User: The target is an SCP2 domain-containing protein from Acidimicrobiales, and the binder is a nanobody.

Target sequence: METLVQRFVNAGKLCRDDEQFRRSTEFWTGALRVGVGGQSVIYRIESGQLVSVTQTANVVKEGDNEFGFEASDATWRNLLAGPTDATTKISANWVGDLTRTGDRAAYWRHYPAMRRLLELMPE

Starting nanobody: QVQLVESGGGLVQAGGSLRLSCAASGRTSGIFISGWFRQAPGKEREFVAVVLVSSGITDYAHSVKGRFTISRDNAKNTVYLQMNSLKPEDTAVYYCAVFQYDRSGLLEIYWGQGTQVTVSS

The two are predicted to dock like this:
């Protein structure tokens, strides 16, 4: 059975070949982090190119143009389920133990890229 | 296509107030977030405030929280930014933004032309 962390890693592979994701990141050099329990998946972007997808257990601090969000496995599974999409739930702050981190301006500036990643999550 | 028209900018003394408006017209279906960003000379465009259309939930940049209030009239497709206790560092061009799905289902951010706000000391 595929772990949620592995599903996020696999979503990154789909993003690499996705035209909508490429266009959403065209003017972004930075990173997106998704934290699941004690693990992070980091998506590094250079002007429309997803240059790496890295899994780490280390503490990650986002710099300028980098943002992230983290939650327990249970919260992520709840976010990804049902008819209301995860991005809307995250933007509304009505989700369990989810925490938004890093550059808040980058979060809103690159919101379409974040949404596309979540749309490409395998079920 | 959606069209955004901003108004309400101007020159104001420090400590004063201004109210910005942004009316959306044309293709307005699928707007689910409205907001304001600003750009001062020599700086990157920074987040100010957003409101979620359906829930009314808001989010603010730390530098404006408690002084600025975003609101939306859903019937008029108009978002407002009430700016109180203005400071010289609030001087910028303020841009309206809407997050909207296009006909292909792609999420896009659309920007207004901007309105100048100048706060003198």

Where do they meet?

Model: The site is mostly helical. Target W108, Y111 and P112 offer nonpolar surface, alongside polar residues such as Q20, T88 and S91 and the arginines R23, R100, R104, R109 and R115. Numbering runs sequentially along each chain, without an antibody scheme. All structures and outcomes here are computed predictions, not measurements. Each mutant is compared with the parent sequence, meaning the best design so far.

User: True or false: making L52->Y, F99->W and Y101->E together costs the nanobody some binding.

Model: False; it gains predicted binding, and this mutant becomes the parent sequence. In CDR2, L52 touches only target S91, whereas Y52 also reaches T88 and W108 and hydrogen-bonds to S91 and Y111. In CDR3, W99 keeps phenylalanine's contacts with target W108 and Y111, adding P112 and a hydrogen bond to the W108 backbone. E101 trades tyrosine's hydrogen bond to target R115 for a salt bridge. Any of these replacements could account for the gain.

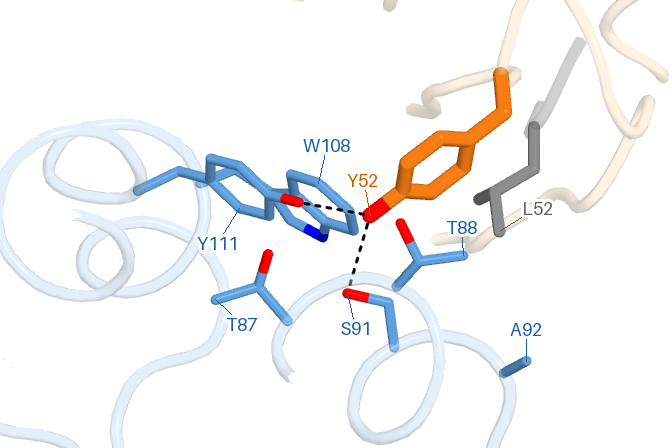
L52->Y near target T88, S91, W108 and Y111, with the old side chain gray, the new one orange and target residues blue. Each close-up shows one of several predicted models, with close polar atoms joined by dashes; only those that persist from model to model count as bonds in the text.

User: Is the effect of W99->Y on affinity positive, negative or null?

Model: Negative, by prediction, so W99 stays. Tyrosine preserves the backbone hydrogen bond and the contacts with target W108 and Y111, but loses P112. Elsewhere, binder I109 loses target R109, while binder I33 gains W108. Tryptophan's larger ring probably fills this space better.

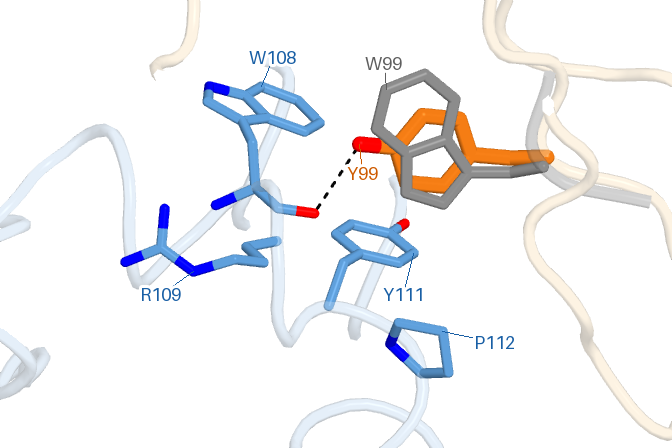
W99->Y beside target W108, R109, Y111 and P112.

User: How does a mutant with Y52->N and I109->Y rank against the parent sequence?

Model: Far below it in predicted binding, and both replacements are dropped. In the parent, Y52 spans target T88, S91 and W108, and CDR3's I109 rests against target R109 and P112. The mutant cannot be placed reliably, so contacts cannot show which change is responsible.

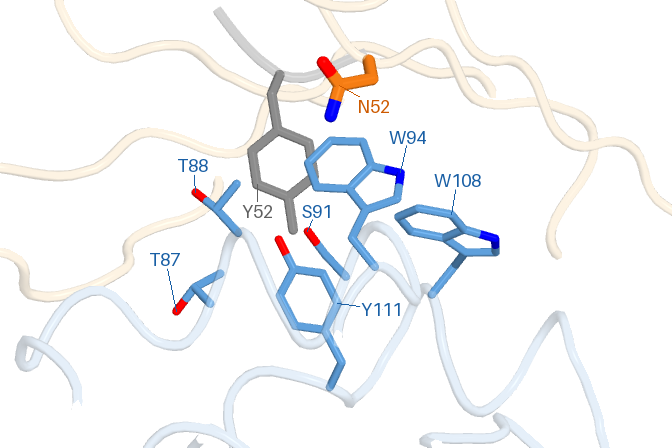
Y52->N with target T88, S91, W94, W108 and Y111.

User: Are Y52->K, D59->W and L106->N together bad news for binding?

Model: Yes, very bad news in the prediction, and none is kept. The parent's D59, in CDR2, forms salt bridges with target R100 and R104 and a hydrogen bond to W108, while CDR3's L106 touches target Q20. Removing that acid along with the Y52 ring is plausibly costly, but there is no trustworthy mutant structure to check.

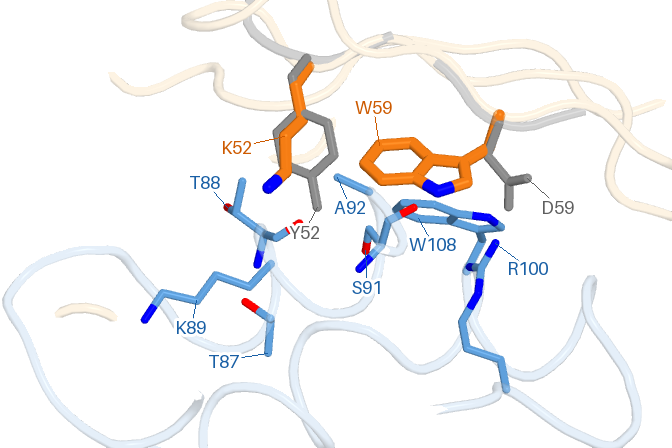
D59->W and Y52->K, overlaid on the parent's pose, near target T88, S91, R100 and W108.

User: Does S104->A strengthen or weaken the complex?

Model: It is predicted to do neither, so S104 remains. This CDR3 serine only grazes target Q20, and alanine makes no lasting contact. Binder E101 loses its packing against target R115, apparently at little cost.

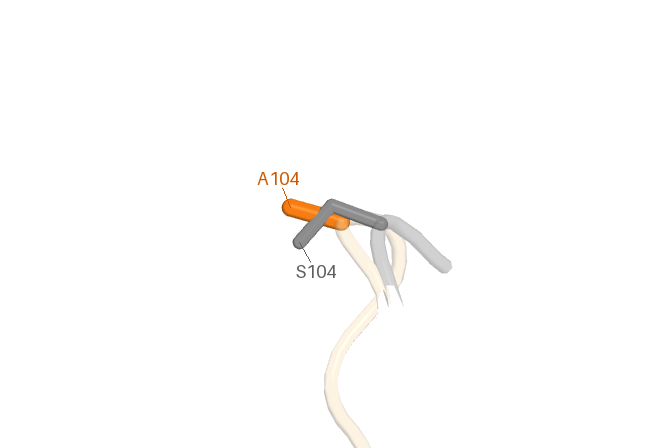
S104->A, with no target residue close enough to draw.

User: Suppose F32->E is present. Does the nanobody become a poorer binder?

Model: No, a better one as modelled, and E32 joins the parent sequence. This CDR1 position exchanges a ring contact with target Y111 for a salt bridge to R115. Binder L106 also gains target R23, while E101 loses packing against R115. Pairing with the arginine's positive charge seems worth more than the aromatic contact.

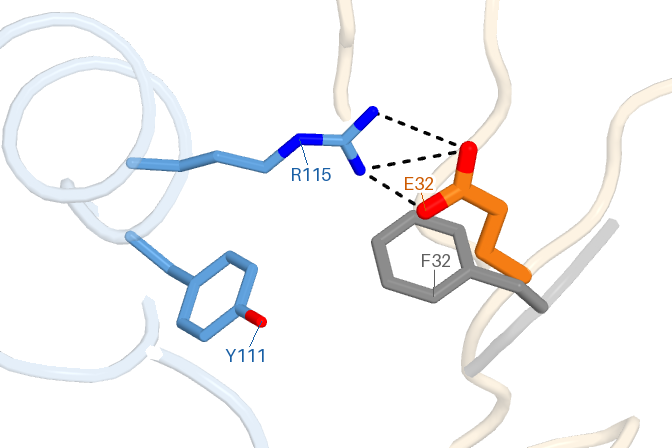
F32->E beside target Y111 and R115.

User: True or false: S104->N, L106->Q and L107->F together cost some binding.

Model: False; predicted binding is retained, and the parent sequence stands. Like serine, N104 only brushes target Q20. Q106 keeps leucine's contacts with target Q20 and R23, adding a hydrogen bond to the Q20 backbone. F107 covers target Y111, P112 and R115, just as L107 does. The similar CDR3 footprint may explain the tie.

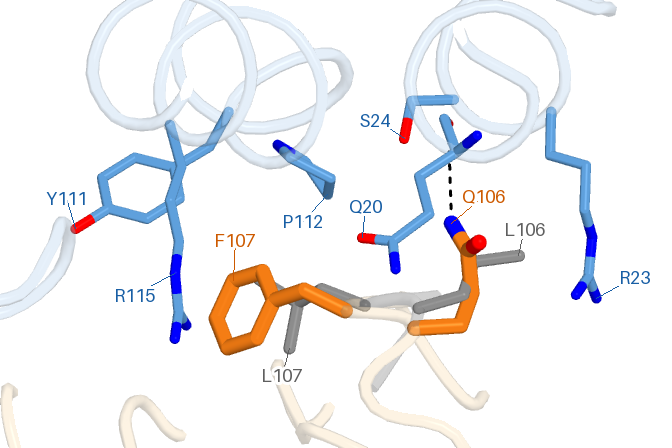
L107->F and L106->Q with target Q20, R23, Y111, P112 and R115.

User: Is the effect of Y52->F positive, negative or null?

Model: Null for computed affinity, so Y52 stays. Phenylalanine gives up the hydrogen bonds to target S91 and Y111 but still lies against T88, S91, W108 and Y111. That suggests the ring matters more than its hydroxyl.

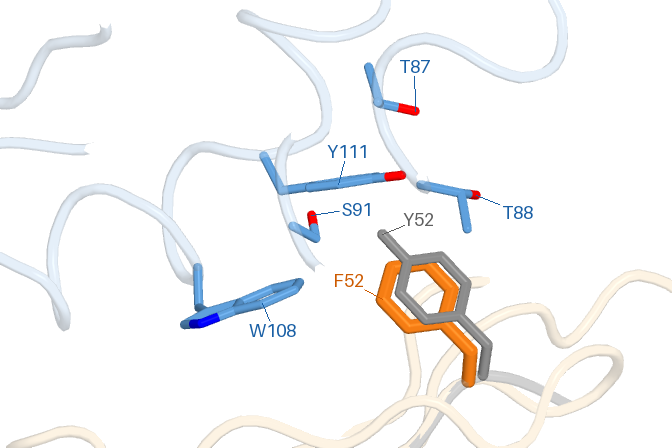
Y52->F among target T88, S91, W108 and Y111.

User: Where does a mutant with V50->L and L107->D rank?

Model: Far below the parent sequence in expected binding, so it is discarded. V50, in CDR2, normally touches target W108, and L107 covers Y111, P112 and R115. Leucine might crowd W108, or aspartate might bury a charge against nonpolar surface. With no dependable model of this complex, both remain guesses.

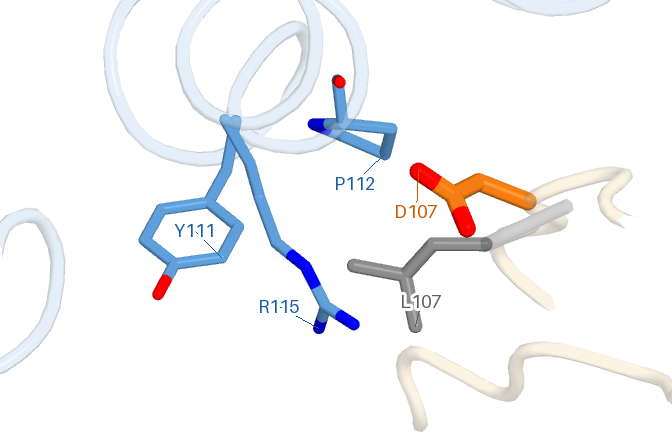
L107->D, overlaid on the parent's pose, near target Y111, P112 and R115.

User: Is Y52->N on its own bad news?

Model: Yes, predicted binding falls, and tyrosine is kept. Asparagine still hydrogen-bonds to target S91, but loses the bond to Y111 and all the ring's packing. Framework F37 also loses contact with target W108. Since phenylalanine is tolerated here, the missing ring is the likely cause.

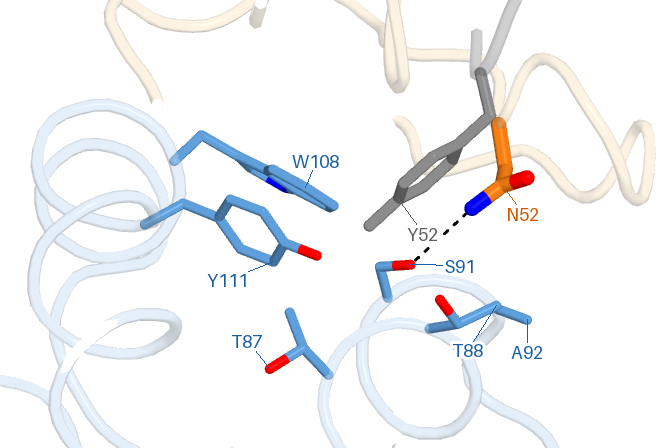
Y52->N near target T88, S91, A92, W108 and Y111.

User: Does I33->T strengthen or weaken the complex?

Model: It greatly weakens the modelled complex, so I33 remains. This CDR1 isoleucine sits against target Y111. Threonine touches W108 instead, and binder Y52 loses its hydrogen bond to Y111. That bond appears dispensable in the F52 mutant, so a likelier cause is putting a smaller, polar side chain beside the target's aromatic rings.

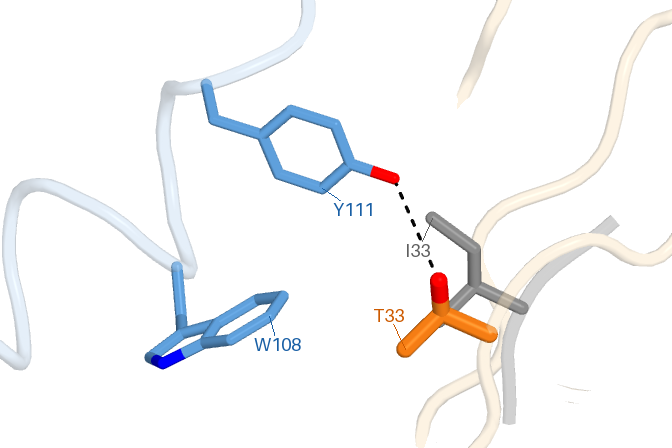
I33->T beside target W108 and Y111.

User: Suppose S55->G is present. Is this a poorer binder?

Model: No, it is predicted to be about as good, and the parent sequence is unchanged. S55, in CDR2, scarcely reaches target T88, and glycine has no persistent contact, so there seems little to lose.

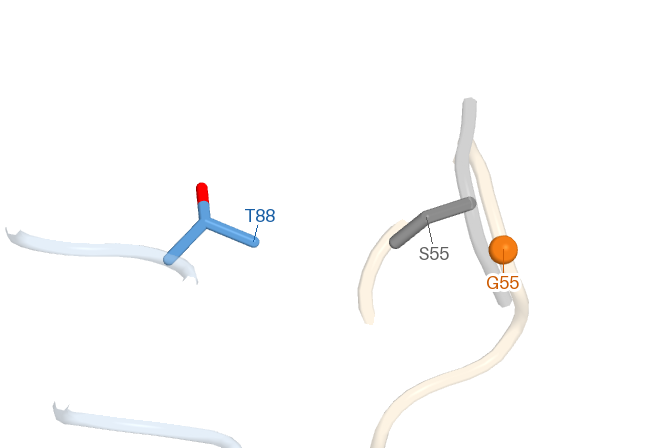
S55->G near target T88.

User: True or false: L106->V costs some binding.

Model: False; computed binding holds level, and valine is not adopted. It meets target Q20 and R23 as leucine does, so the shorter side chain apparently does the same job.

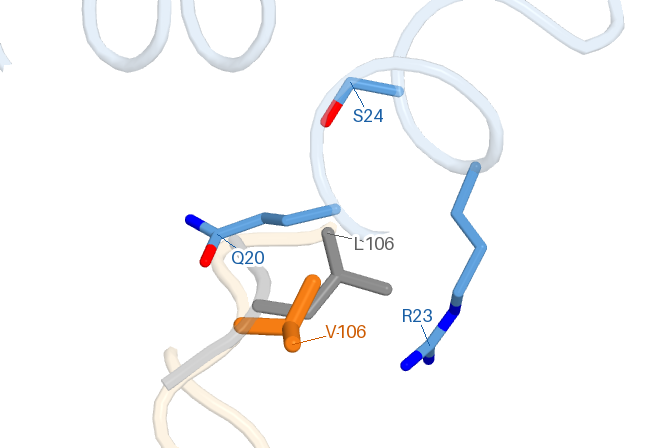
L106->V with target Q20, R23 and S24.

User: Is the joint effect of L106->F and E108->D positive, negative or null?

Model: Positive for predicted affinity, and both enter the parent sequence. F106 keeps target Q20 and R23 and extends to E19. Binder D108, also in CDR3, preserves glutamate's salt bridge to target R23. The broader ring may add useful surface, or the shorter acid may hold the bridge better, but this mutant cannot separate them.

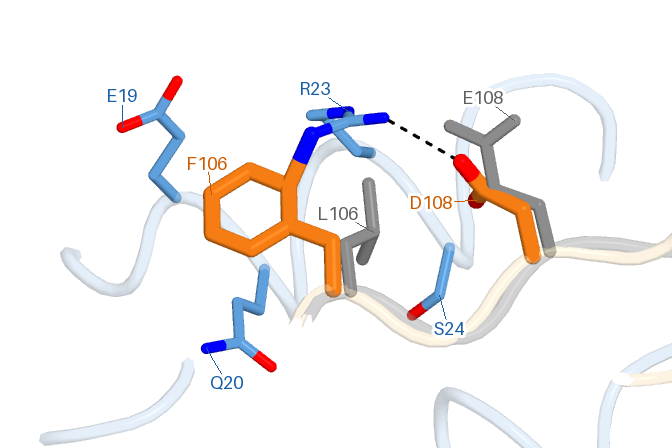
L106->F and E108->D beside target E19, Q20, R23 and S24.

User: How does F106->Y rank against that parent sequence?

Model: Level with it in predicted binding, so F106 stays. Both rings lie against target E19, Q20 and R23, and the hydroxyl adds no evident interaction.

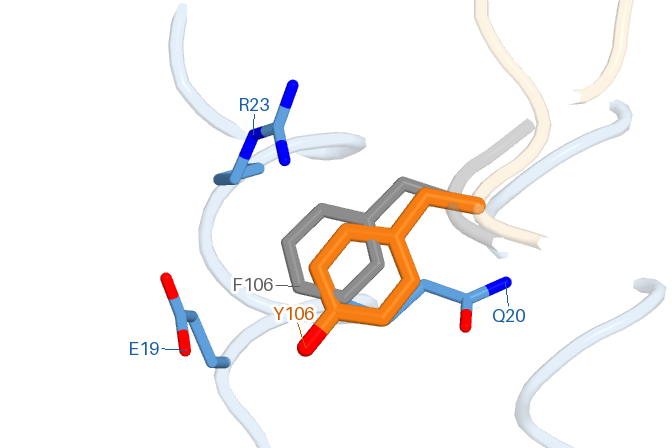
F106->Y beside target E19, Q20 and R23.

User: Which design is best overall?

Model: The one carrying F32->E, L52->Y, F99->W, Y101->E, L106->F and E108->D. It is predicted to bind far better than the starting nanobody, with a confidently modelled interface.

Its sequence: QVQLVESGGGLVQAGGSLRLSCAASGRTSGIEISGWFRQAPGKEREFVAVVYVSSGITDYAHSVKGRFTISRDNAKNTVYLQMNSLKPEDTAVYYCAVWQEDRSGFLDIYWGQGTQVTVSS

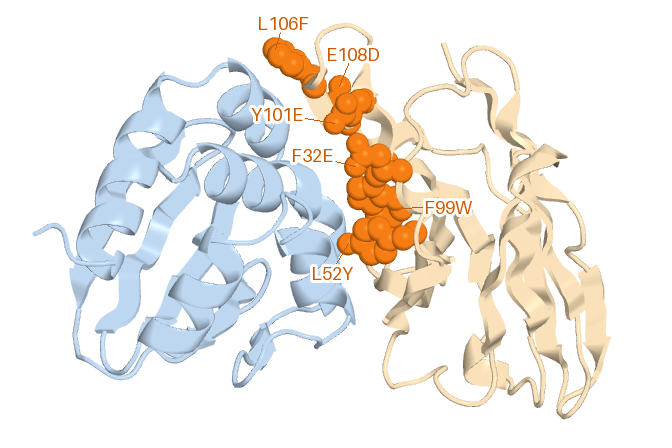
The whole final complex, with the target pale blue, the binder pale orange and side chains that differ from the start as orange spheres.

User: What does this target want from a binder?

Model: The predictions favor nonpolar cover over target W108, Y111 and P112. The clearest preferences are for binder I33, W99 and an aromatic ring at 52, either tyrosine or phenylalanine. Binder V50, L107, I109 and framework F37 and F47 complete that cover, though none is tested alone.

Around this core, they favor acids facing the target's arginines: binder E32 and E101 at R115, D59 at R100 and R104, and D102 and D108 at R23. Only E32's benefit is isolated. Binder 106 tolerates several side chains, with an aromatic ring alongside D108 faring best, while 55 and 104 appear to contribute little.

The predictions disfavor small polar residues at binder 33 or 52, and tyrosine in place of W99. L50, W59, D107 and Y109 also warrant caution, although each appears only in a combination that fares much worse.